User: A phenylalanine on a helix is the most distinctive residue at this site on an Asp23/Gls24 family envelope stress response protein from a Chloroflexota bacterium. The binder is a nanobody.

Target: MNESQTIEVQTEFDVFMARMQVRKLARAVGFDITNQARIALATSSLARALRLGETYHGYVNIDCLGDGSRSGMRVACKAIQVNDFEVGARTFTDVKWLVDELTIEELPTNDLQVTVVKRIA

Starting nanobody: QVQLVESGGGLVQAGGSLRLSCAASGLTLSEYNVGWFRQAPGKEREFVAAIKRNGRLRYADSVKGRFTISRDNSKNTQYLQMNSLKPEDTAVYYCAAKRFKPTVVEEVEEYWGQGTQVTVSS

Predicted starting complex, target first:
């Protein structure tokens, strides 16, 4: 399964579009309505925590994960040239209960990437 | 246990200089993004300067050209050299260290000092 999408985020409207695309793909992958909402909310919550579309520009990468028993989605939000002290650790805690995995990575280019994974039960 | 201890604050006349120090124990500063913040009475804490783990520097616009952040890894200490001080620089200055740890359960490590008072008289 080769389903990967990248959405460039320059404005708050781009955050809204990324959330909508995540929800659309979550439905296609087979998430129920509740989990479609959860992964979409997680996406927009991470983007806001990274201040994407306001202070920072970046990307949302969406991957559909598939071998039948471990189907799901991975969403990576990357903010470019982030001041790490402006990122809200409290929001990451709130997102953890919406998803199965959450990973934070400081990239060599001063970028900050937060990745979430949600699996179909 | 982790401690960040600021020193070097005090009273100084406008135009003067101060050097703040932040000594760390319980962590290795070179593994963290480190920085300085300040808070004046009745105001929100604001960013002053940072040095990232990779050595890159950031400064608030209000202090560029006047303040210099540095780190001495052999002493596990970071510094803030403050020149051309103005009355509006009066605040409690805090040092901070922050790291995002990639794990199965993601952790954010964030440590703050207790602060040191800087007072700039006109």
């Amino acid at each position: 399964m080769n389903e990967s999408q990248t959405i460039e985020v320059q404005t708050e409207f781009d955050v809204f579009m990324a959330r909508m695309q995540v929800r659309k793909l979550a439905r296609a992958v087979g998430f129920d309505i509740t989990n479609q909402a959860r992964i979409a909310l997680a996406t927009s919550s991470l983007a806001r925590a990274l201040r994407l579309g306001e202070t920072y520009h970046g990307y949302v990468n969406i991957d559909c994960l598939g071998d039948g028993s471990r189907s799901g989605m991975r969403v990576a939000c990357k903010a470019i040239q982030v001041n790490d002290f402006e990122v809200g650790a409290r929001t990451f805690t709130d997102v953890k209960w919406l998803v199965d995995e959450l990973t934070i990575e400081e990239l060599p280019t001063n970028d900050l990437q937060v990745t979430v994974v949600k699996r179909i039960a | 246990q982790v401690q960040l201890v600021e020193s070097g604050g005090g009273l100084v006349q406008a135009g003067g200089s101060l050097r703040l120090s932040c000594a760390a124990s319980g962590l290795t500063l070179s593994e963290y993004n480190v920085g300085w913040f300040r808070q004046a009475p009745g105001k929100e804490r604001e960013f002053v300067a940072a040095i990232k783990r990779n050595g890159r520097l950031r400064y608030a616009d209000s202090v560029k050209g006047r303040f210099t952040i540095s780190r001495d890894n052999s002493k596990n200490t970071q510094y803030l050299q403050m020149n051309s001080l103005k009355p509006e620089d009066t605040a409690v200055y805090y040092c901070a260290a922050k790291r995002f740890k990639p794990t199965v359960v993601e952790e954010v490590e964030e440590y703050w000092g207790q602060g040191t008072q800087v007072t700039v008289s006109s």

Model: That is target Phe85, numbering sequentially along each chain, with no antibody scheme. Every structure and binding effect here is computed, not measured. Each round mutates the current lead, initially the starting nanobody.

User: Does K98T+F100Q make it a weaker binder?

Model: Yes, a weaker one in the prediction. CDR3 gives up a positive charge and an aromatic ring, but neither version docks reliably, so contacts cannot explain the drop. The starting design stays.

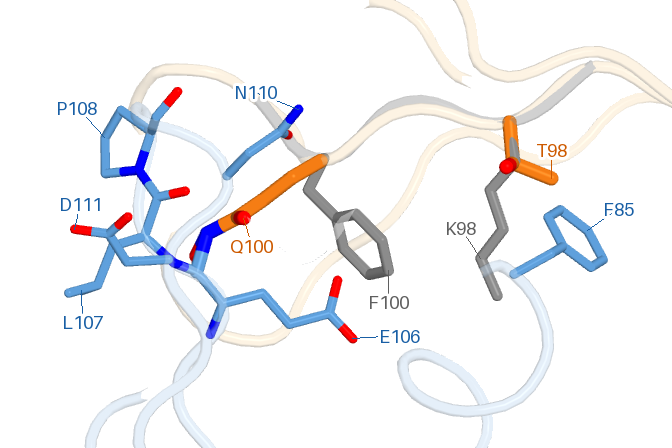
K98T+F100Q near target Phe85, Glu106 and Asn110, with the old binder laid onto the new pose, old side chains gray, new ones orange and target residues blue. Throughout, dashed lines are the polar contacts of just the one model drawn; some don't hold up in repeat predictions, and the text doesn't count them.

User: Rate R56Y+A96V as positive, negative or null for affinity.

Model: Strongly positive, by prediction, and both are kept. A well-defined pose emerges: CDR2 Tyr56 hydrogen-bonds to target Gln81 and rests against Asn110, while CDR3 Val96 meets target Phe85. Tyrosine offers a ring with a polar tip, and valine adds nonpolar surface beside an aromatic group. Either could drive the gain.

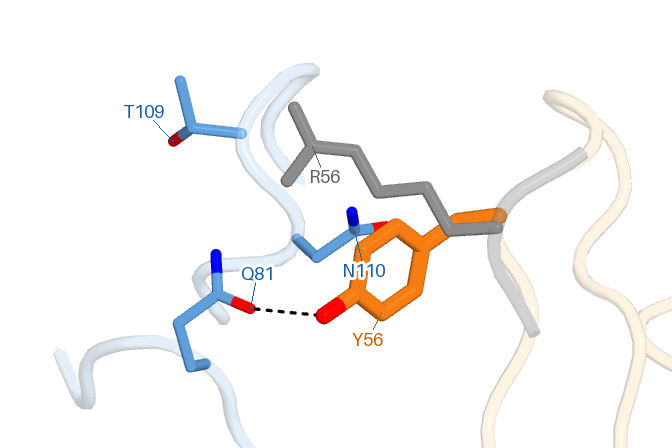
R56Y beside target Gln81, Thr109 and Asn110.

User: Will E106G+V108I let the binder engage more strongly?

Model: Yes, more strongly as modelled, making this the current lead. In CDR3, Glu106 had a salt bridge to target Lys96; Gly106 instead uses its backbone to hydrogen-bond with that lysine and the target's Leu102 backbone. Binder Val104 and Val105 gain backbone bonds too, so glycine may help the loop align with the target strand. Binder Ile108 extends valine's contact with target Ala89 to Gly88 and Ile104.

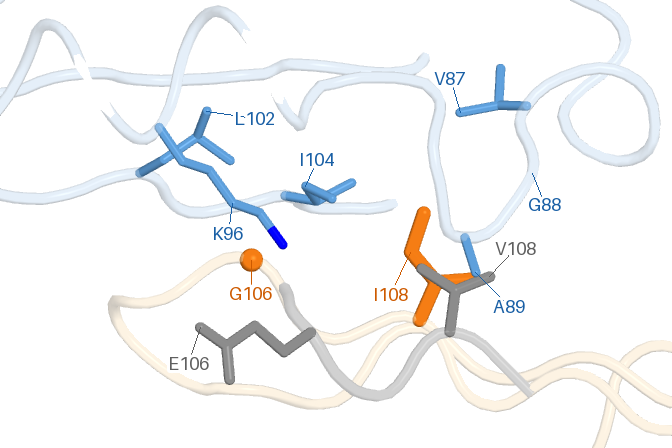
E106G+V108I with target Gly88, Ala89, Lys96, Leu102 and Ile104.

User: Assess whether L57T+V104T damages binding.

Model: It doesn't; predicted binding improves, and both carry forward. CDR2 position 57 has no lasting target contact either way. CDR3 Thr104 retains valine's contact with target Glu101 and backbone bond to Leu102, but leaves Thr103. These contacts don't explain the gain.

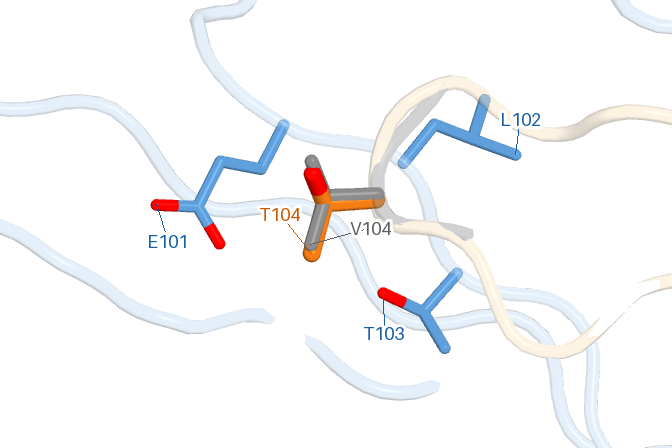
V104T alongside target Glu101, Leu102 and Thr103.

User: Does A50F+Y56R bind better or worse than the current lead?

Model: Far worse, the prediction says, so it is dropped. In CDR2, Phe50 touches target Asn83 as well as Phe85, while Arg56 stays against target Asn110 but loses the Gln81 bond. Binder Phe47 leaves target Phe85, and binder Arg58 and Lys98 lose bonds to the target backbone at Val82 and Phe85. The added ring may crowd this area, though the mutations aren't separated.

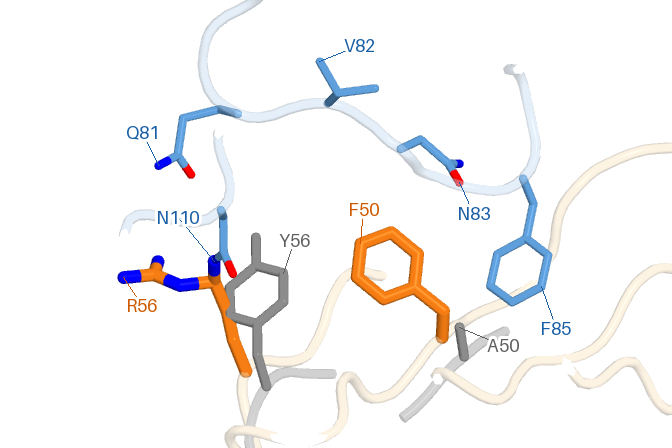
A50F+Y56R near target Gln81, Asn83, Phe85 and Asn110.

User: What does K52Q+V105F do to affinity?

Model: It sharply reduces predicted affinity, and the lead stands. CDR2 Lys52 forms salt bridges with target Asp84 and Glu106 and a hydrogen bond to Asn110; neutral glutamine only grazes Asp84 and Asn110. CDR3 Phe105 keeps valine's backbone bonds and leans on target Lys96. Lost charge pairing is a plausible cause.

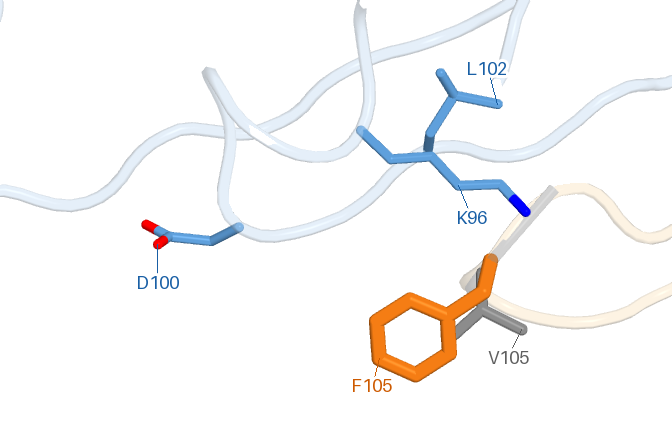
V105F beside target Lys96, Asp100 and Leu102.

User: Is the binder weaker with N33E+R58T?

Model: Yes, it is predicted to be much weaker, so neither stays. In the lead, CDR1 Asn33 touches target Phe85 and hydrogen-bonds to Glu106, while CDR2 Arg58 bonds to the target backbone at Gln81 and Val82. The mutant has no dependable pose. Glutamate may be repelled by the acidic patch, and threonine probably lacks arginine's reach.

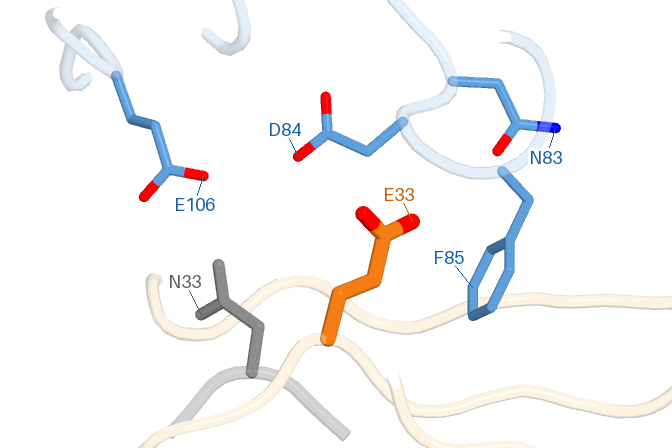
N33E near target Asp84, Phe85 and Glu106.

User: How would you rate A50S+I108L for affinity?

Model: Strongly negative, as computed, and it is discarded. Binder Ser50 still meets target Phe85, but brings a hydroxyl to a nonpolar ring. Binder Leu108 retains target Ala89 while losing Gly88 and Ile104, and binder Thr104 lets go of the target strand. Isoleucine's branching may fit better, though serine could share the blame.

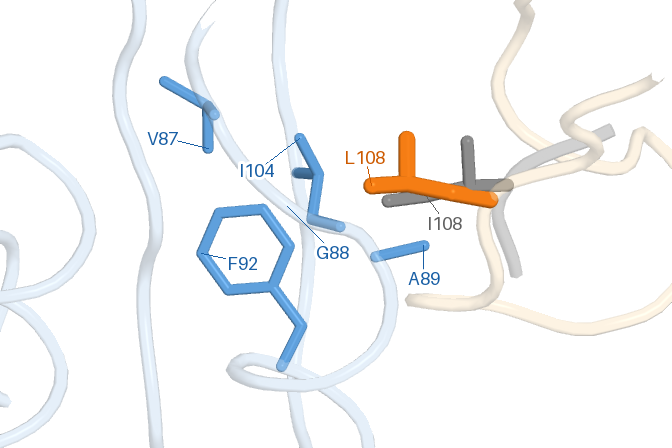
I108L among target Gly88, Ala89, Phe92 and Ile104.

User: Will R58E+I108L engage the target more strongly?

Model: No, far less strongly in the model, so the lead is unchanged. Binder Glu58 finds a hydrogen bond to target Asn110 but loses arginine's bonds to the Gln81 and Val82 backbone, as expected of a carboxylate that cannot donate to carbonyls. Binder Leu108 again holds only target Ala89, and binder Lys52 loses its bridge to target Glu106.

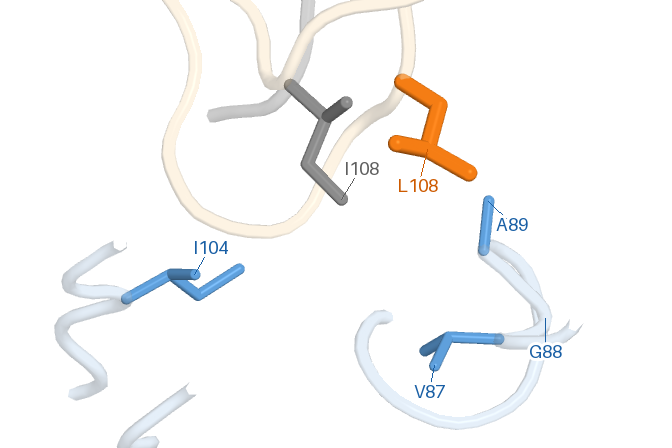
I108L with target Val87, Gly88, Ala89 and Ile104.

User: Does V105K+E110D damage binding?

Model: It doesn't; modelled binding improves, giving a new lead. CDR3 Lys105 preserves valine's backbone bonds to target Lys96 and Leu102. The shorter binder Asp110 loses glutamate's bond to the target's Ala89 backbone, while framework Phe37 and Phe47 gain contact with target Glu86. A subtle repositioning may help, but the mutated residues' own contacts don't account for the result.

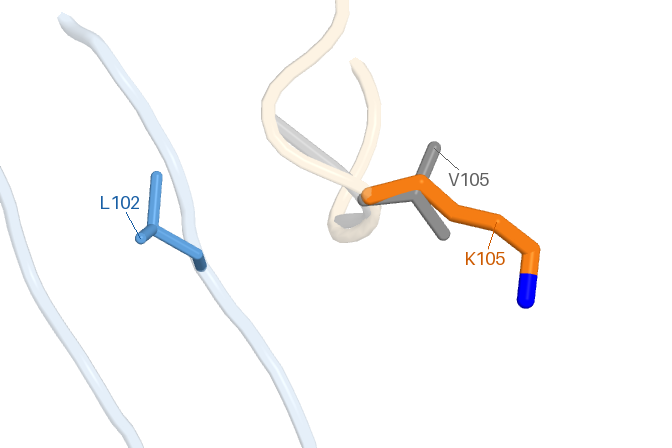
V105K next to target Leu102.

User: Tell me whether V34W+K52Y leaves binding better or worse.

Model: Worse, by prediction, and neither is adopted. CDR1 position 34 hardly reaches target Phe85 with either side chain. Binder Tyr52 lies against target Asp84 and Phe85 and bonds to the Asp84 backbone, but lysine's salt bridges disappear. As with glutamine, this suggests the acidic patch prefers a positive partner.

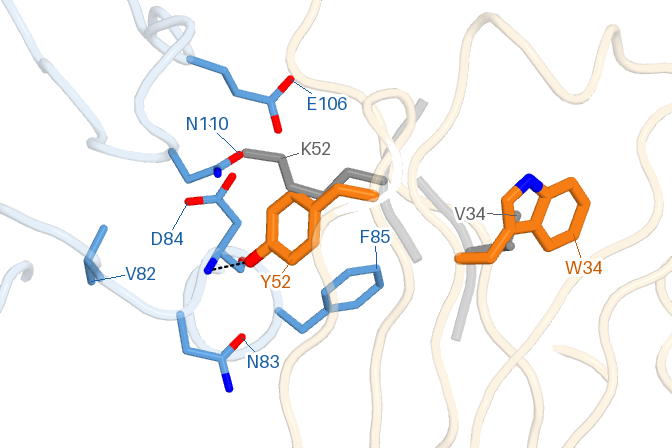
V34W+K52Y near target Asp84, Phe85 and Glu106.

User: What happens to affinity with G35A+K98R?

Model: It is expected to fall, so the lead holds. CDR1 Ala35 makes fuller contact with target Phe85 than glycine does. CDR3 Arg98 still touches that ring, but trades lysine's bonds to the target's Phe85 and Val87 backbone for the Asp84 backbone, and binder Lys52 loses its bridge to Asp84. There may be little room for larger groups here.

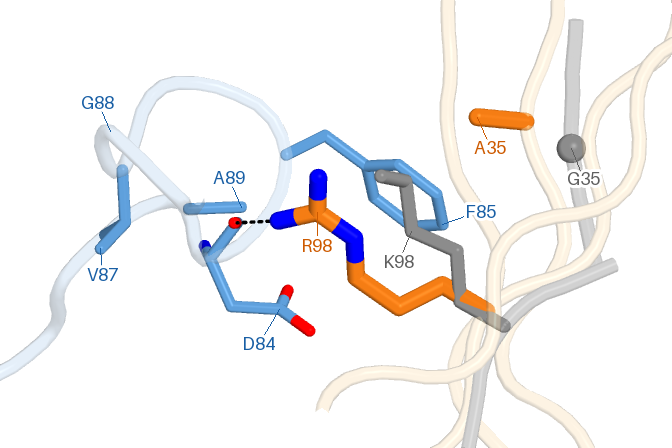
G35A+K98R around target Asp84, Phe85 and Val87.

User: Might R53Y+I108Y make a weaker binder?

Model: Yes, a far weaker one as modelled, and it is set aside. CDR2 Arg53 forms a salt bridge with target Glu106, which tyrosine merely brushes. Binder Tyr108 keeps target Ala89 but loses Gly88 and Ile104, as leucine does. Lost charge and poorer shape may both matter.

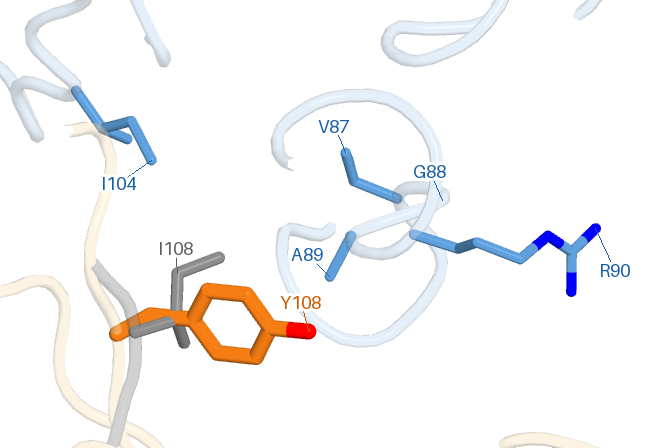
I108Y beside target Gly88, Ala89, Arg90 and Ile104.

User: Is V34I+Y56R positive, negative or null?

Model: Negative for predicted affinity, so the lead remains. Binder Ile34, like valine, only skims target Phe85. Binder Arg56 again keeps target Asn110 and loses the Gln81 bond, and the framework contacts with target Glu86 vanish. Every comparison with arginine favors the design carrying Tyr56, although another mutation always accompanies the swap.

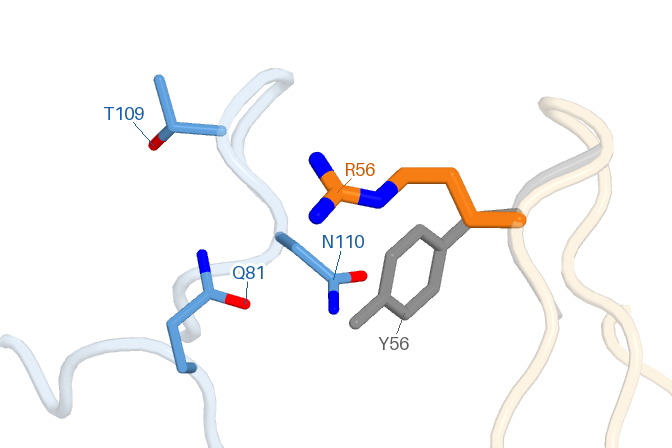
Y56R facing target Gln81, Thr109 and Asn110.

User: Will K98N+F100L strengthen engagement?

Model: No, computed binding is far weaker, and both are dropped. In the lead, binder Lys98 bonds to the target's Phe85 and Val87 backbone, while CDR3 Phe100 nestles among target Asp84, Val87, Ile104, Glu106 and Leu112. The mutant cannot be placed with confidence. Asparagine probably falls short, and leucine may not fill the ring's space.

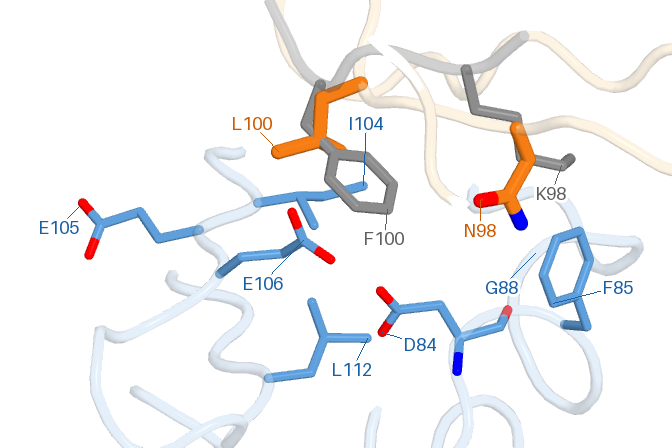
K98N+F100L near target Asp84, Phe85, Ile104 and Leu112.

User: Assess whether G35F+I108L harms binding.

Model: It does; predicted binding suffers badly, and the lead is retained. Binder Gly35 sits at the edge of target Phe85, where a large ring could clash, and leucine has previously lost binder Ile108's contacts with target Gly88 and Ile104. With no reliable mutant pose, both explanations are tentative.

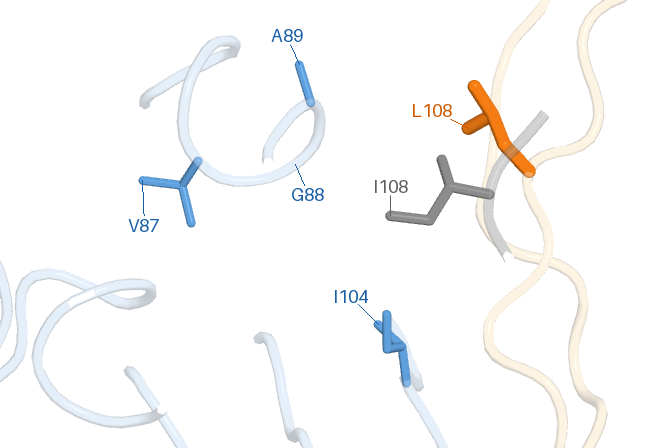
I108L near target Val87, Gly88, Ala89 and Ile104.

User: Which design comes out best?

Model: The lead from round ten, carrying R56Y+L57T+A96V+V104T+V105K+E106G+V108I+E110D. It has a confidently modelled interface and is predicted to bind far better than the start.

Final nanobody: QVQLVESGGGLVQAGGSLRLSCAASGLTLSEYNVGWFRQAPGKEREFVAAIKRNGYTRYADSVKGRFTISRDNSKNTQYLQMNSLKPEDTAVYYCVAKRFKPTTKGEIEDYWGQGTQVTVSS

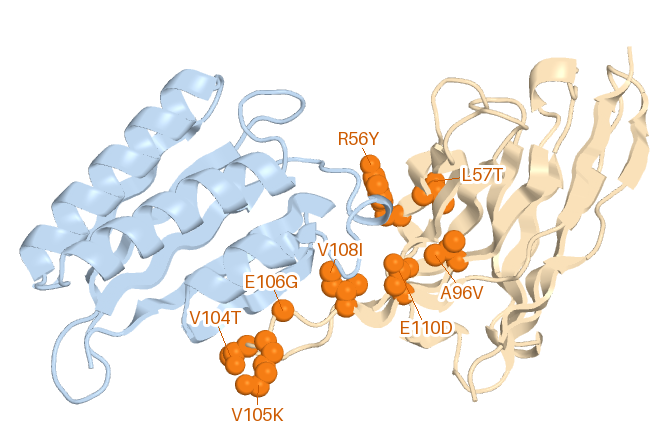
The final complex, with the target pale blue, the binder pale orange and side chains that differ from the start as orange spheres.

User: What does this target want from a binder?

Model: The predictions favor a snug, largely nonpolar enclosure for target Phe85, built from binder Phe37, Phe47, Ala50 and Val96, with Lys98 bonding to the nearby target backbone. Binder Phe100 and Ile108 supply aromatic and branched surfaces around target Ile104.

They also favor positive Lys52 and Arg53 and neutral Asn33 on the binder, facing the acidic patch of target Asp84 and Glu106. Binder Tyr56 and Arg58 provide hydrogen bonds around target Gln81, and binder residues 104 to 106, ending in glycine, pair their backbone with target Leu102.

They disfavor bulk at binder positions 35 and 50, acids at 33 and 58, loss of positive charge at 52 and 53, arginine at 56, and the replacements tried at 98, 100 and 108. Because the mutations come in pairs, each single-position preference remains an inference.